Tuning a nanobody against the helix and loop of a secreted protein

The starting design is a 116-residue nanobody (VHH) that lies along a helix of its target, a secreted protein, and reaches over to the neighbouring strands and loop with CDR3. All structures and outcomes here are computed, so a change in binding means a change in how a prediction rates the interface.

Target sequence: MTTTPPVGVYAVDTRSGRVGIVMGHEGPYVQMRPFGGGREWDAEPGDVRHATPSERLSAATAYTNARSRGEVP

Starting nanobody: QVQLQESGGGLVQAGGSLRLSCVASGRISYDDIMVWFRQAPGKERKFVAAILEGVTLYAESVKGRFTISRDNAKNTVHLQMNSLKPEDTAVYYCHSLDMYGFRDYWGKGTQVTVSS

A model of the two together, with the target as the first chain:
Amino acid sequence: MTTTPPVGVYAVDTRSGRVGIVMGHEGPYVQMRPFGGGREWDAEPGDVRHATPSERLSAATAYTNARSRGEVP
Amino acid sequence: QVQLQESGGGLVQAGGSLRLSCVASGRISYDDIMVWFRQAPGKERKFVAAILEGVTLYAESVKGRFTISRDNAKNTVHLQMNSLKPEDTAVYYCHSLDMYGFRDYWGKGTQVTVSS
């Protein structure tokens, strides 16, 4: 039985520390998308856990801060 | 559709305090992220503080001096600014970001000027 967060919730890829939204569970991997959109990546199901509100806030502020500086689209 | 309106800016001496308010005219979800940014003349906008639910995050330059808070009943976010310094002089913007980061809103800004 998998404990991997469901599609549509924020999760952390514990190997990289990246926060993203779970997009799917294709093949042996979990597809994740970064906050605000962008290139998806594959994560090992065992390395994916729910993100805390603090982790969601940190990711969101990093994104909007980078956006205000023109570092992301 | 959300509109944000800042208030509480003004001229204050260094060491003084100001309290900024941001009132949302549309529905703001508990899950939306509310952020304060500031922009000094000739500089890019910089992050100041953010709040999601009860969790807060501050830029290092304002930690211990500024406090962000949220009153969901009044659709209002506050920024308490203490121990103000001339380098805090900027237009302060209220910013709302949905939980997924796809929709955002900006206020018109309120000027804060800190004299030495």

Numbering runs sequentially along each chain, without an antibody scheme. Binder residues Leu52, Val55 and Leu57 in CDR2 cover the target helix from Pro53 to Thr61, and framework residues Phe37 and Phe47 continue along it. Binder Ile33 and Leu97 meet target Phe35, while binder Met99 and Tyr100 make backbone hydrogen bonds to target Tyr10 and Gly36. Salt bridges join binder Glu53 to target Arg56 and binder Asp104 to target Arg67. Each mutant is built on, and compared with, the best design so far, which I call the template.

The first mutant has proline in place of both Val55 and Thr56, and asparagine in place of Asp104. Against the template, it likely loses on binding. In the template, Val55 rests on target Ser54 and Leu57. The mutant has no reliable pose, but consecutive prolines may distort CDR2, and asparagine lacks the charge that pairs with target Arg67.

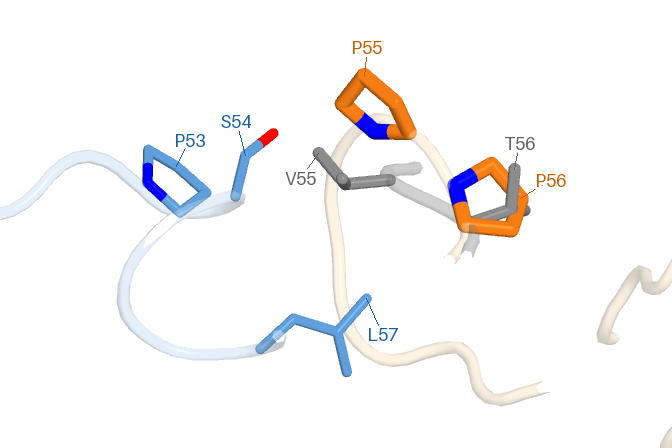
Proline in place of binder Val55 and Thr56, with old side chains gray, new ones orange, and target Pro53, Ser54 and Leu57 blue. Throughout, dashed lines are the polar contacts of just the one model drawn; the description keeps to bonds found in a majority of the models.

With tyrosine in place of Leu52 and arginine in place of Leu97, the binder is predicted to engage the target less strongly than the template does. Leu52 normally fits against target Pro53, Arg56 and Leu57, and Leu97 against target Phe35. Extra bulk or charge could spoil that packing, though the mutant cannot be placed with confidence.

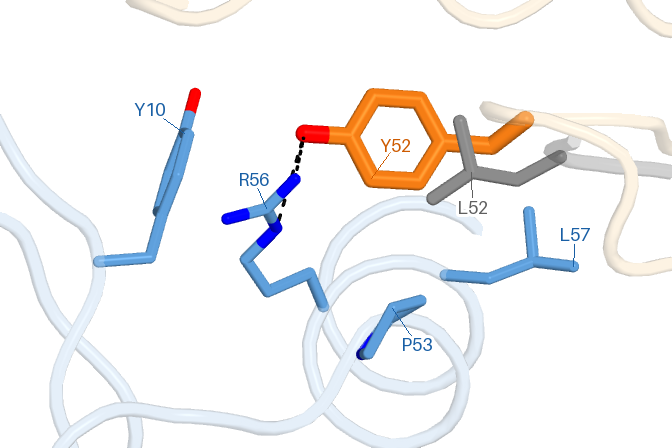
Tyrosine in place of binder Leu52, near target Tyr10, Pro53, Arg56 and Leu57.

Another mutant pairs proline in place of Ile51 with arginine in place of Leu97. All told, it is expected to bind more weakly. Ile51 only grazes target Leu57, so proline may act through the nanobody's fold. The pose is again uncertain, and arginine beside target Phe35 remains only a suspect, since both mutants carrying it have another substitution.

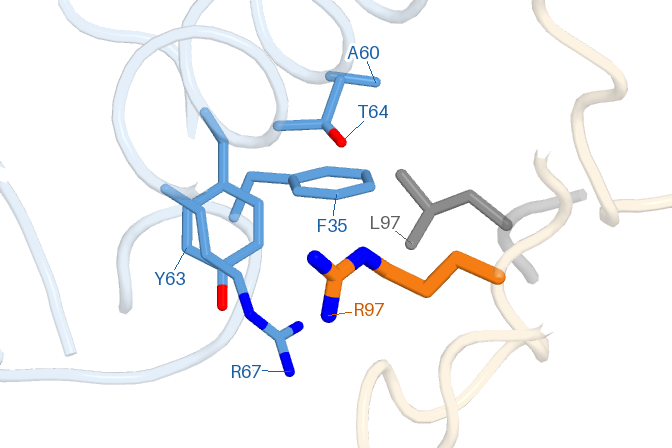
Arginine in place of binder Leu97, overlaid on the template's pose near target Phe35, Tyr63 and Thr64.

As for threonine in place of Val55 with phenylalanine in place of binder Leu57, the nanobody likely ends up binding worse. The original side chains cover target Ser54, Leu57 and Thr61. A rigid ring might fit poorly against this stretch of helix, but there is no dependable pose to check.

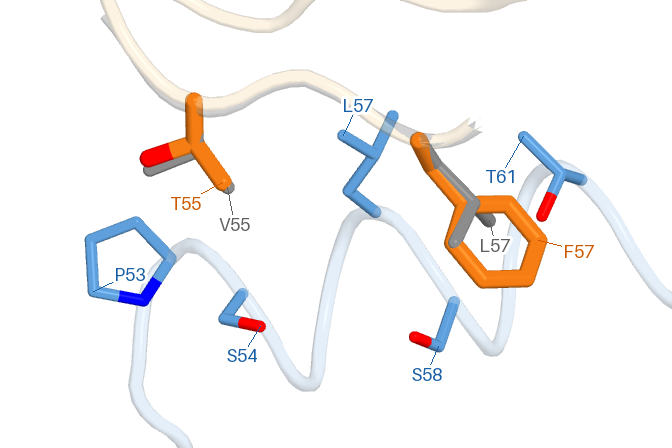
Threonine and phenylalanine in place of binder Val55 and Leu57, overlaid on the template's pose beside target Ser54, Leu57 and Thr61.

Introducing proline in place of binder Leu57, tyrosine in place of Phe102 and alanine in place of Asp104 lowers the predicted affinity. The old residues touch the target at Leu57 and Thr61, at Gly36, and at Arg67, respectively. No clear pose emerges, so backbone strain from proline is only a guess. The starting design remains the template.

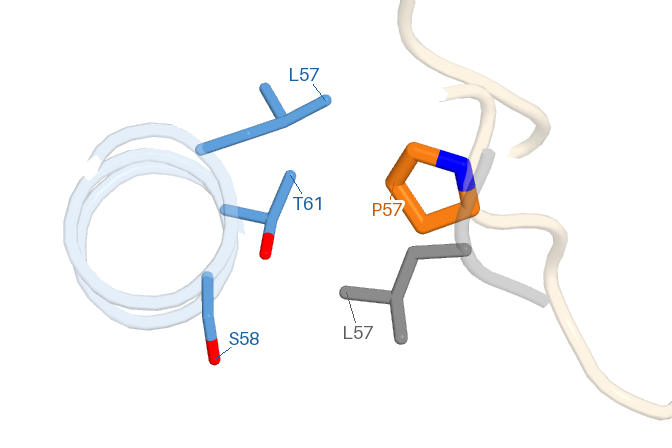
Proline in place of binder Leu57, beside target Leu57, Ser58 and Thr61.

Next come tyrosine in place of Met99, leucine in place of Phe102 and threonine in place of Asp104. Against the template, this mutant likely wins on binding. Tyr99 keeps the backbone hydrogen bond to target Tyr10, adds one to the backbone of target Gly8, and lies against target Tyr10 and Arg56. Leu102 still meets target Gly36, while Thr104 only brushes target Arg67 and binder Ile33 leaves target Ala60. The tyrosine's ring and hydroxyl plausibly outweigh the lost salt bridge, although its effect is not isolated. All three substitutions carry forward.

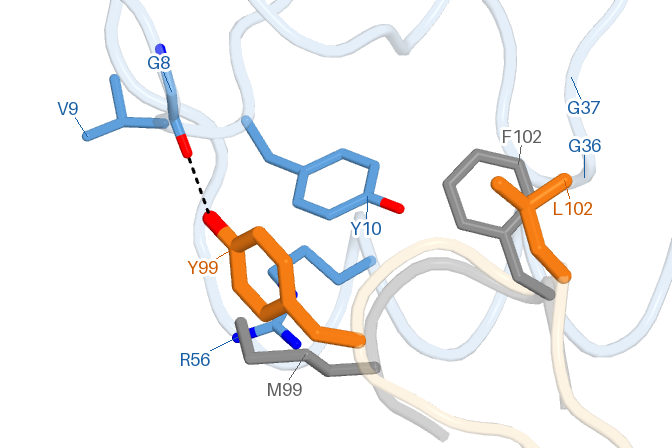
Tyrosine in place of binder Met99 and leucine in place of Phe102, with target Gly8, Tyr10, Gly36 and Arg56.

With tyrosine in place of Asp98 and asparagine in place of Gly101, the binder is modelled as engaging the target far less strongly than the template does. Both old residues lightly touch target Phe35, and neither replacement holds a stable contact. Binder Tyr99 loses its hydrogen bonds to target Gly8 and Tyr10, and binder Ile33 comes off target Phe35, despite some new packing elsewhere. This suggests that Asp98, Gly101 or both help shape CDR3, as glycine often does by allowing unusual backbone angles.

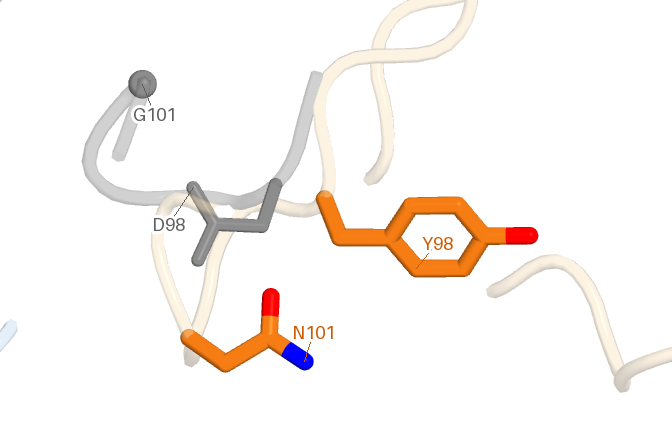
Tyrosine in place of binder Asp98 and asparagine in place of Gly101, with the old binder overlaid on the new pose.

Now take alanine in place of Val55. All told, this mutant is predicted to bind about the same. Contact shifts from target Ser54 to neighbouring Pro53, apparently an even trade, and the template keeps valine.

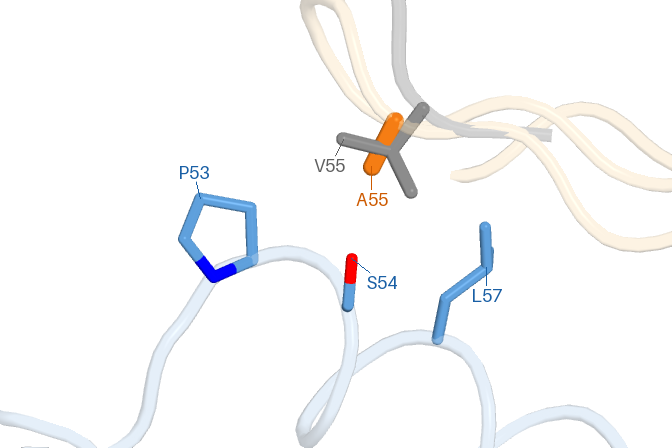
Alanine in place of binder Val55, beside target Pro53, Ser54 and Leu57.

As for asparagine in place of Ile51 with tryptophan in place of both Val55 and Tyr100, the computed binding ends up worse. Asn51 still skims target Leu57, Trp55 moves onto target Pro53, and Trp100 retains the contacts with target Ile21 and Gly36. Binder Trp106 even gains packing on target Thr64, so the contacts do not explain the loss. A polar residue at the normally inward-facing position 51 may unsettle CDR2.

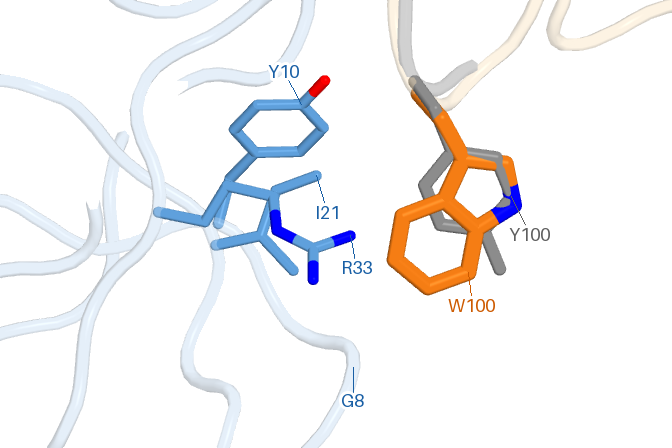
Tryptophan in place of binder Tyr100, near target Gly8, Tyr10, Ile21 and Arg33.

Introducing isoleucine in place of Leu52 and tryptophan in place of Thr56 lowers the expected affinity. Ile52 holds target Arg56 and Leu57 but loses Pro53, which binder Val55 picks up. Trp56, for all its size, hardly reaches target Leu57. Isoleucine branches closer to the backbone and may fit less well, but these small shifts do not settle the cause.

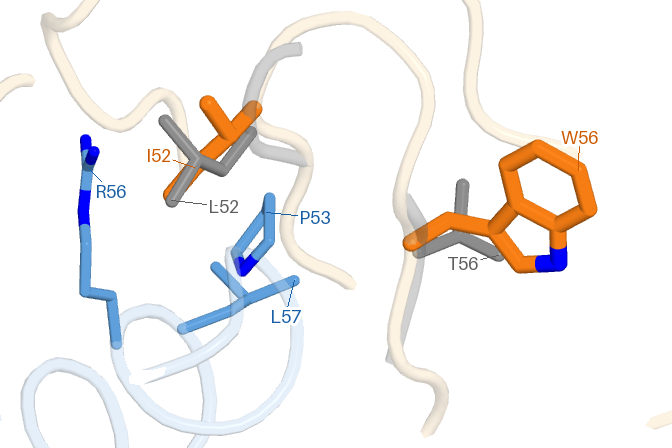
Isoleucine in place of binder Leu52 and tryptophan in place of Thr56, with target Pro53, Arg56 and Leu57.

The next mutant has lysine in place of Ala50. Against the template, it likely loses on binding. Alanine sits against target Leu57, and lysine adds packing on target Thr61 plus hydrogen bonds to that residue and the backbone of target Ala60. Meanwhile binder Leu57 loses its own contact with Thr61. Crowding a neighbour and burying a charge probably cost more than the new bonds return.

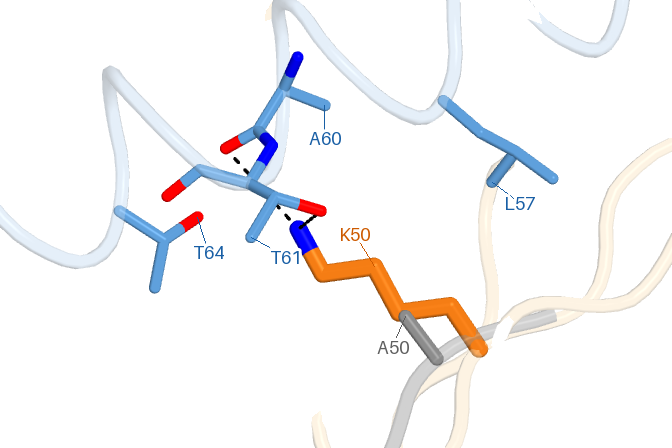
Lysine in place of binder Ala50, facing target Leu57, Ala60, Thr61 and Thr64.

With alanine in place of Val55, phenylalanine in place of Tyr99 and leucine in place of Gly101, the binder is predicted to engage the target less strongly. Phe99 keeps the ring packing but, lacking a hydroxyl, drops the bond to target Gly8. Leu101 settles on target Phe35 as binder Ile33 and Leu97 leave it, and binder Tyr100 loses its backbone bond to target Gly36. Since Ala55 alone is about neutral, the CDR3 substitutions are the likelier cause.

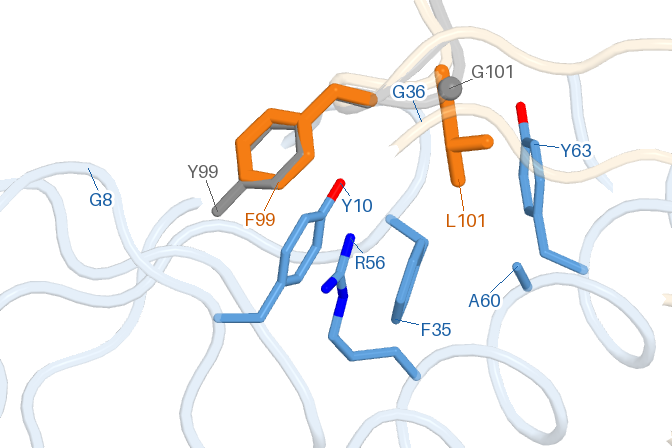
Phenylalanine in place of binder Tyr99 and leucine in place of Gly101, near target Gly8, Tyr10, Phe35 and Gly36.

Now take glutamate in place of binder Leu57 and isoleucine in place of Leu102. All told, this mutant is expected to bind more strongly. Glu57 preserves the packing on target Leu57 and Thr61 and adds a hydrogen bond to Thr61. Ile102 stays on target Gly36, while binder Leu52 slips off target Pro53. Glutamate's flexible stem and polar tip seem to suit this partly polar helix, though either substitution could supply the gain. Both join the template.

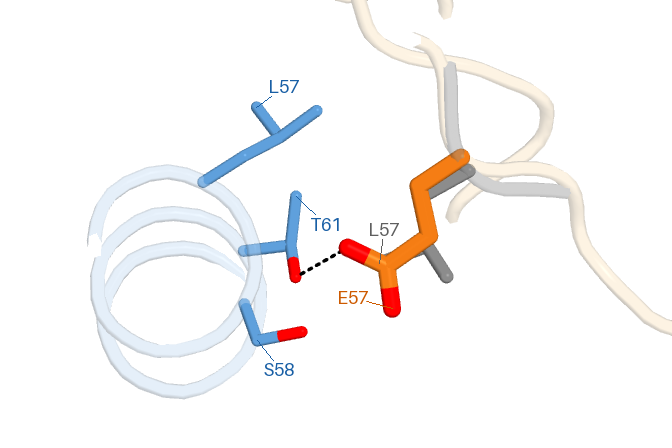
Glutamate in place of binder Leu57, beside target Leu57, Ser58 and Thr61.

As for alanine in place of Val55 on this new template, the nanobody likely binds about as well as before. Valine touches target Ser54 and Leu57, whereas alanine touches Pro53 and Ser54. Either small side chain appears adequate, and valine stays.

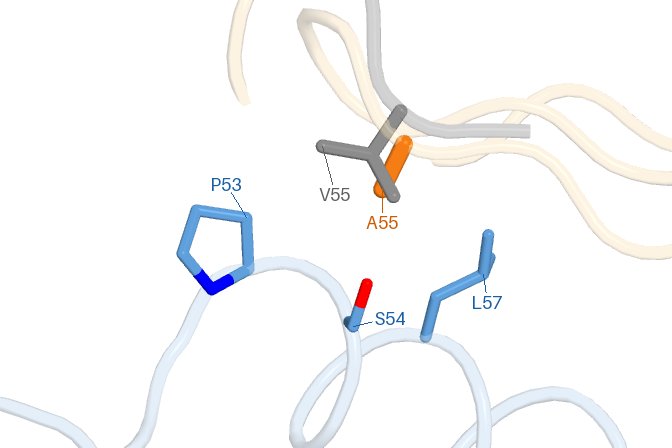
Alanine in place of binder Val55, with target Pro53, Ser54 and Leu57.

Introducing phenylalanine in place of Thr56 leaves the predicted affinity about level. Both residues make only glancing contact with target Leu57, so the ring probably has little to pack against. Binder Glu57 gains a hydrogen bond to target Ser58 without evident benefit, and the template keeps threonine.

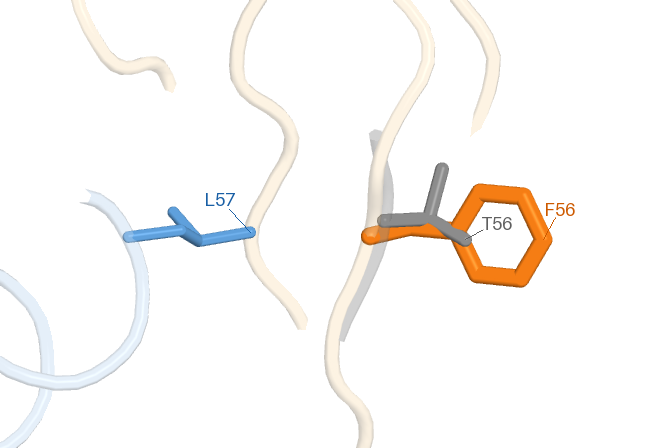
Phenylalanine in place of binder Thr56, near target Leu57.

The next mutant has glutamine in place of Ile33. Against the template, it likely wins on binding by a wide margin. Isoleucine leans on target Phe35, whereas glutamine lies against target Leu57 and Ala60 and hydrogen bonds to Thr61 and Thr64. Binder Asp31 gains a backbone bond to target Arg56, and binder Val55 and His95 gain packing on target Pro53 and Thr64, although binder Tyr100 and Ile102 let go of target Gly36. This lone substitution earns the credit, probably because a neutral amide can pair with threonine hydroxyls without burying a charge. It carries forward.

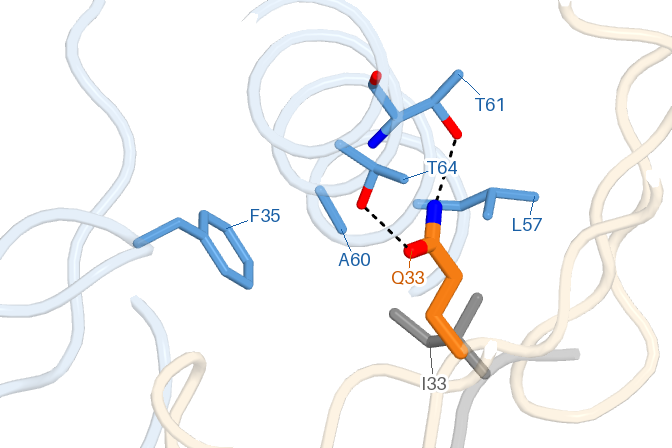
Glutamine in place of binder Ile33, with target Phe35, Leu57, Ala60, Thr61 and Thr64.

With methionine in place of Glu57, the binder is modelled as engaging the target about as strongly as the template does. Glutamate touches target Leu57 and Ser58 and hydrogen bonds to Thr61, while methionine simply rests on target Leu57 and Thr61. That hydrogen bond therefore looks dispensable here if a flexible side chain fills the space. Glutamate stays.

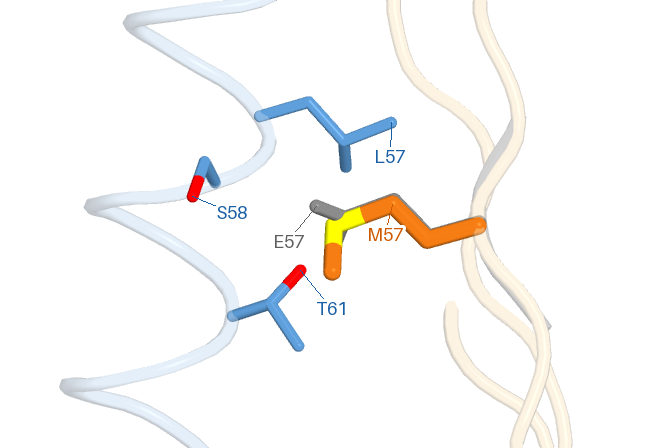
Methionine in place of binder Glu57, beside target Leu57, Ser58 and Thr61.

Another mutant combines methionine in place of Gln33, glutamate in place of Leu52 and tryptophan in place of Ile102. All told, it is predicted to bind far more weakly. With no trustworthy pose, the reasons are conjecture. Methionine cannot reproduce glutamine's bonds to target Thr61 and Thr64, glutamate brings charge beside target Leu57, and tryptophan may be too large where isoleucine meets target Arg33.

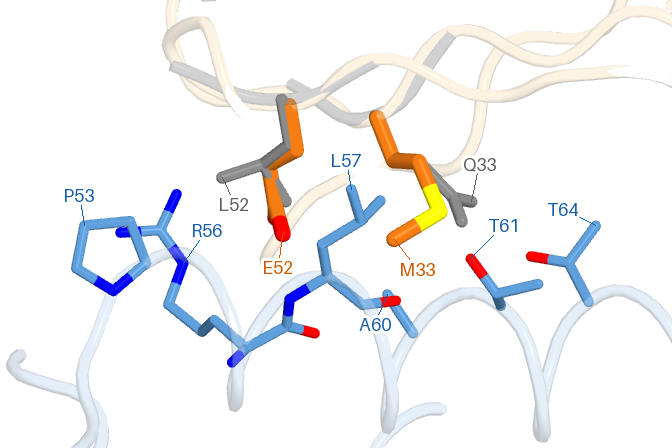
Methionine in place of binder Gln33 and glutamate in place of Leu52, overlaid on the template's pose near target Arg56, Leu57, Thr61 and Thr64.

The best design overall differs from the start by Gln33, Glu57, Tyr99, Ile102 and Thr104. Its interface is confidently modelled, and it is predicted to bind far better than the starting nanobody.

Final nanobody: QVQLQESGGGLVQAGGSLRLSCVASGRISYDDQMVWFRQAPGKERKFVAAILEGVTEYAESVKGRFTISRDNAKNTVHLQMNSLKPEDTAVYYCHSLDYYGIRTYWGKGTQVTVSS

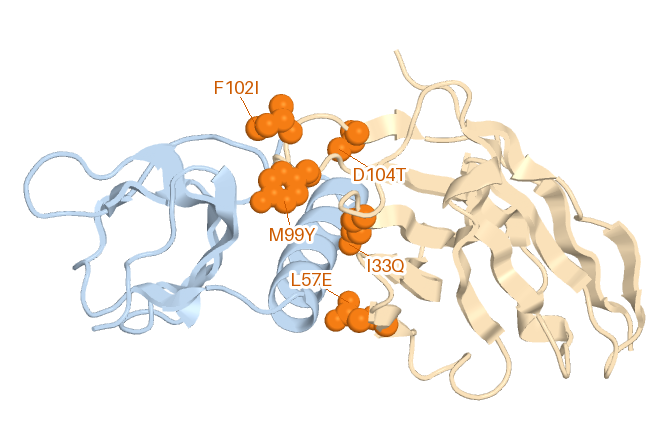
The whole final complex, with the target pale blue, the binder pale orange and side chains that differ from the start as orange spheres.

For this target, the predictions most clearly favor glutamine at binder position 33, within reach of target Thr61 and Thr64. They also support tyrosine at 99, with its ring on target Tyr10 and Arg56 and a hydrogen bond to Gly8, although that evidence comes from combined substitutions. Around these, the favored binder keeps Leu52, Phe37 and Phe47 on the helix, Leu97 on target Phe35, and Glu53 paired with target Arg56. Binder position 57 accepts flexible glutamate or methionine, 55 accepts valine or alanine, and an aliphatic residue at 102 works alongside threonine at 104.

The predictions argue against lysine in place of the small Ala50. Less directly, they disfavor prolines in CDR2, arginine at 97, and replacing Leu52, Asp98 or Gly101. They favor a binder that meets the helix's threonines with neutral hydrogen-bonding groups, keeps the hydrophobic packing around them, and preserves the shape of CDR3.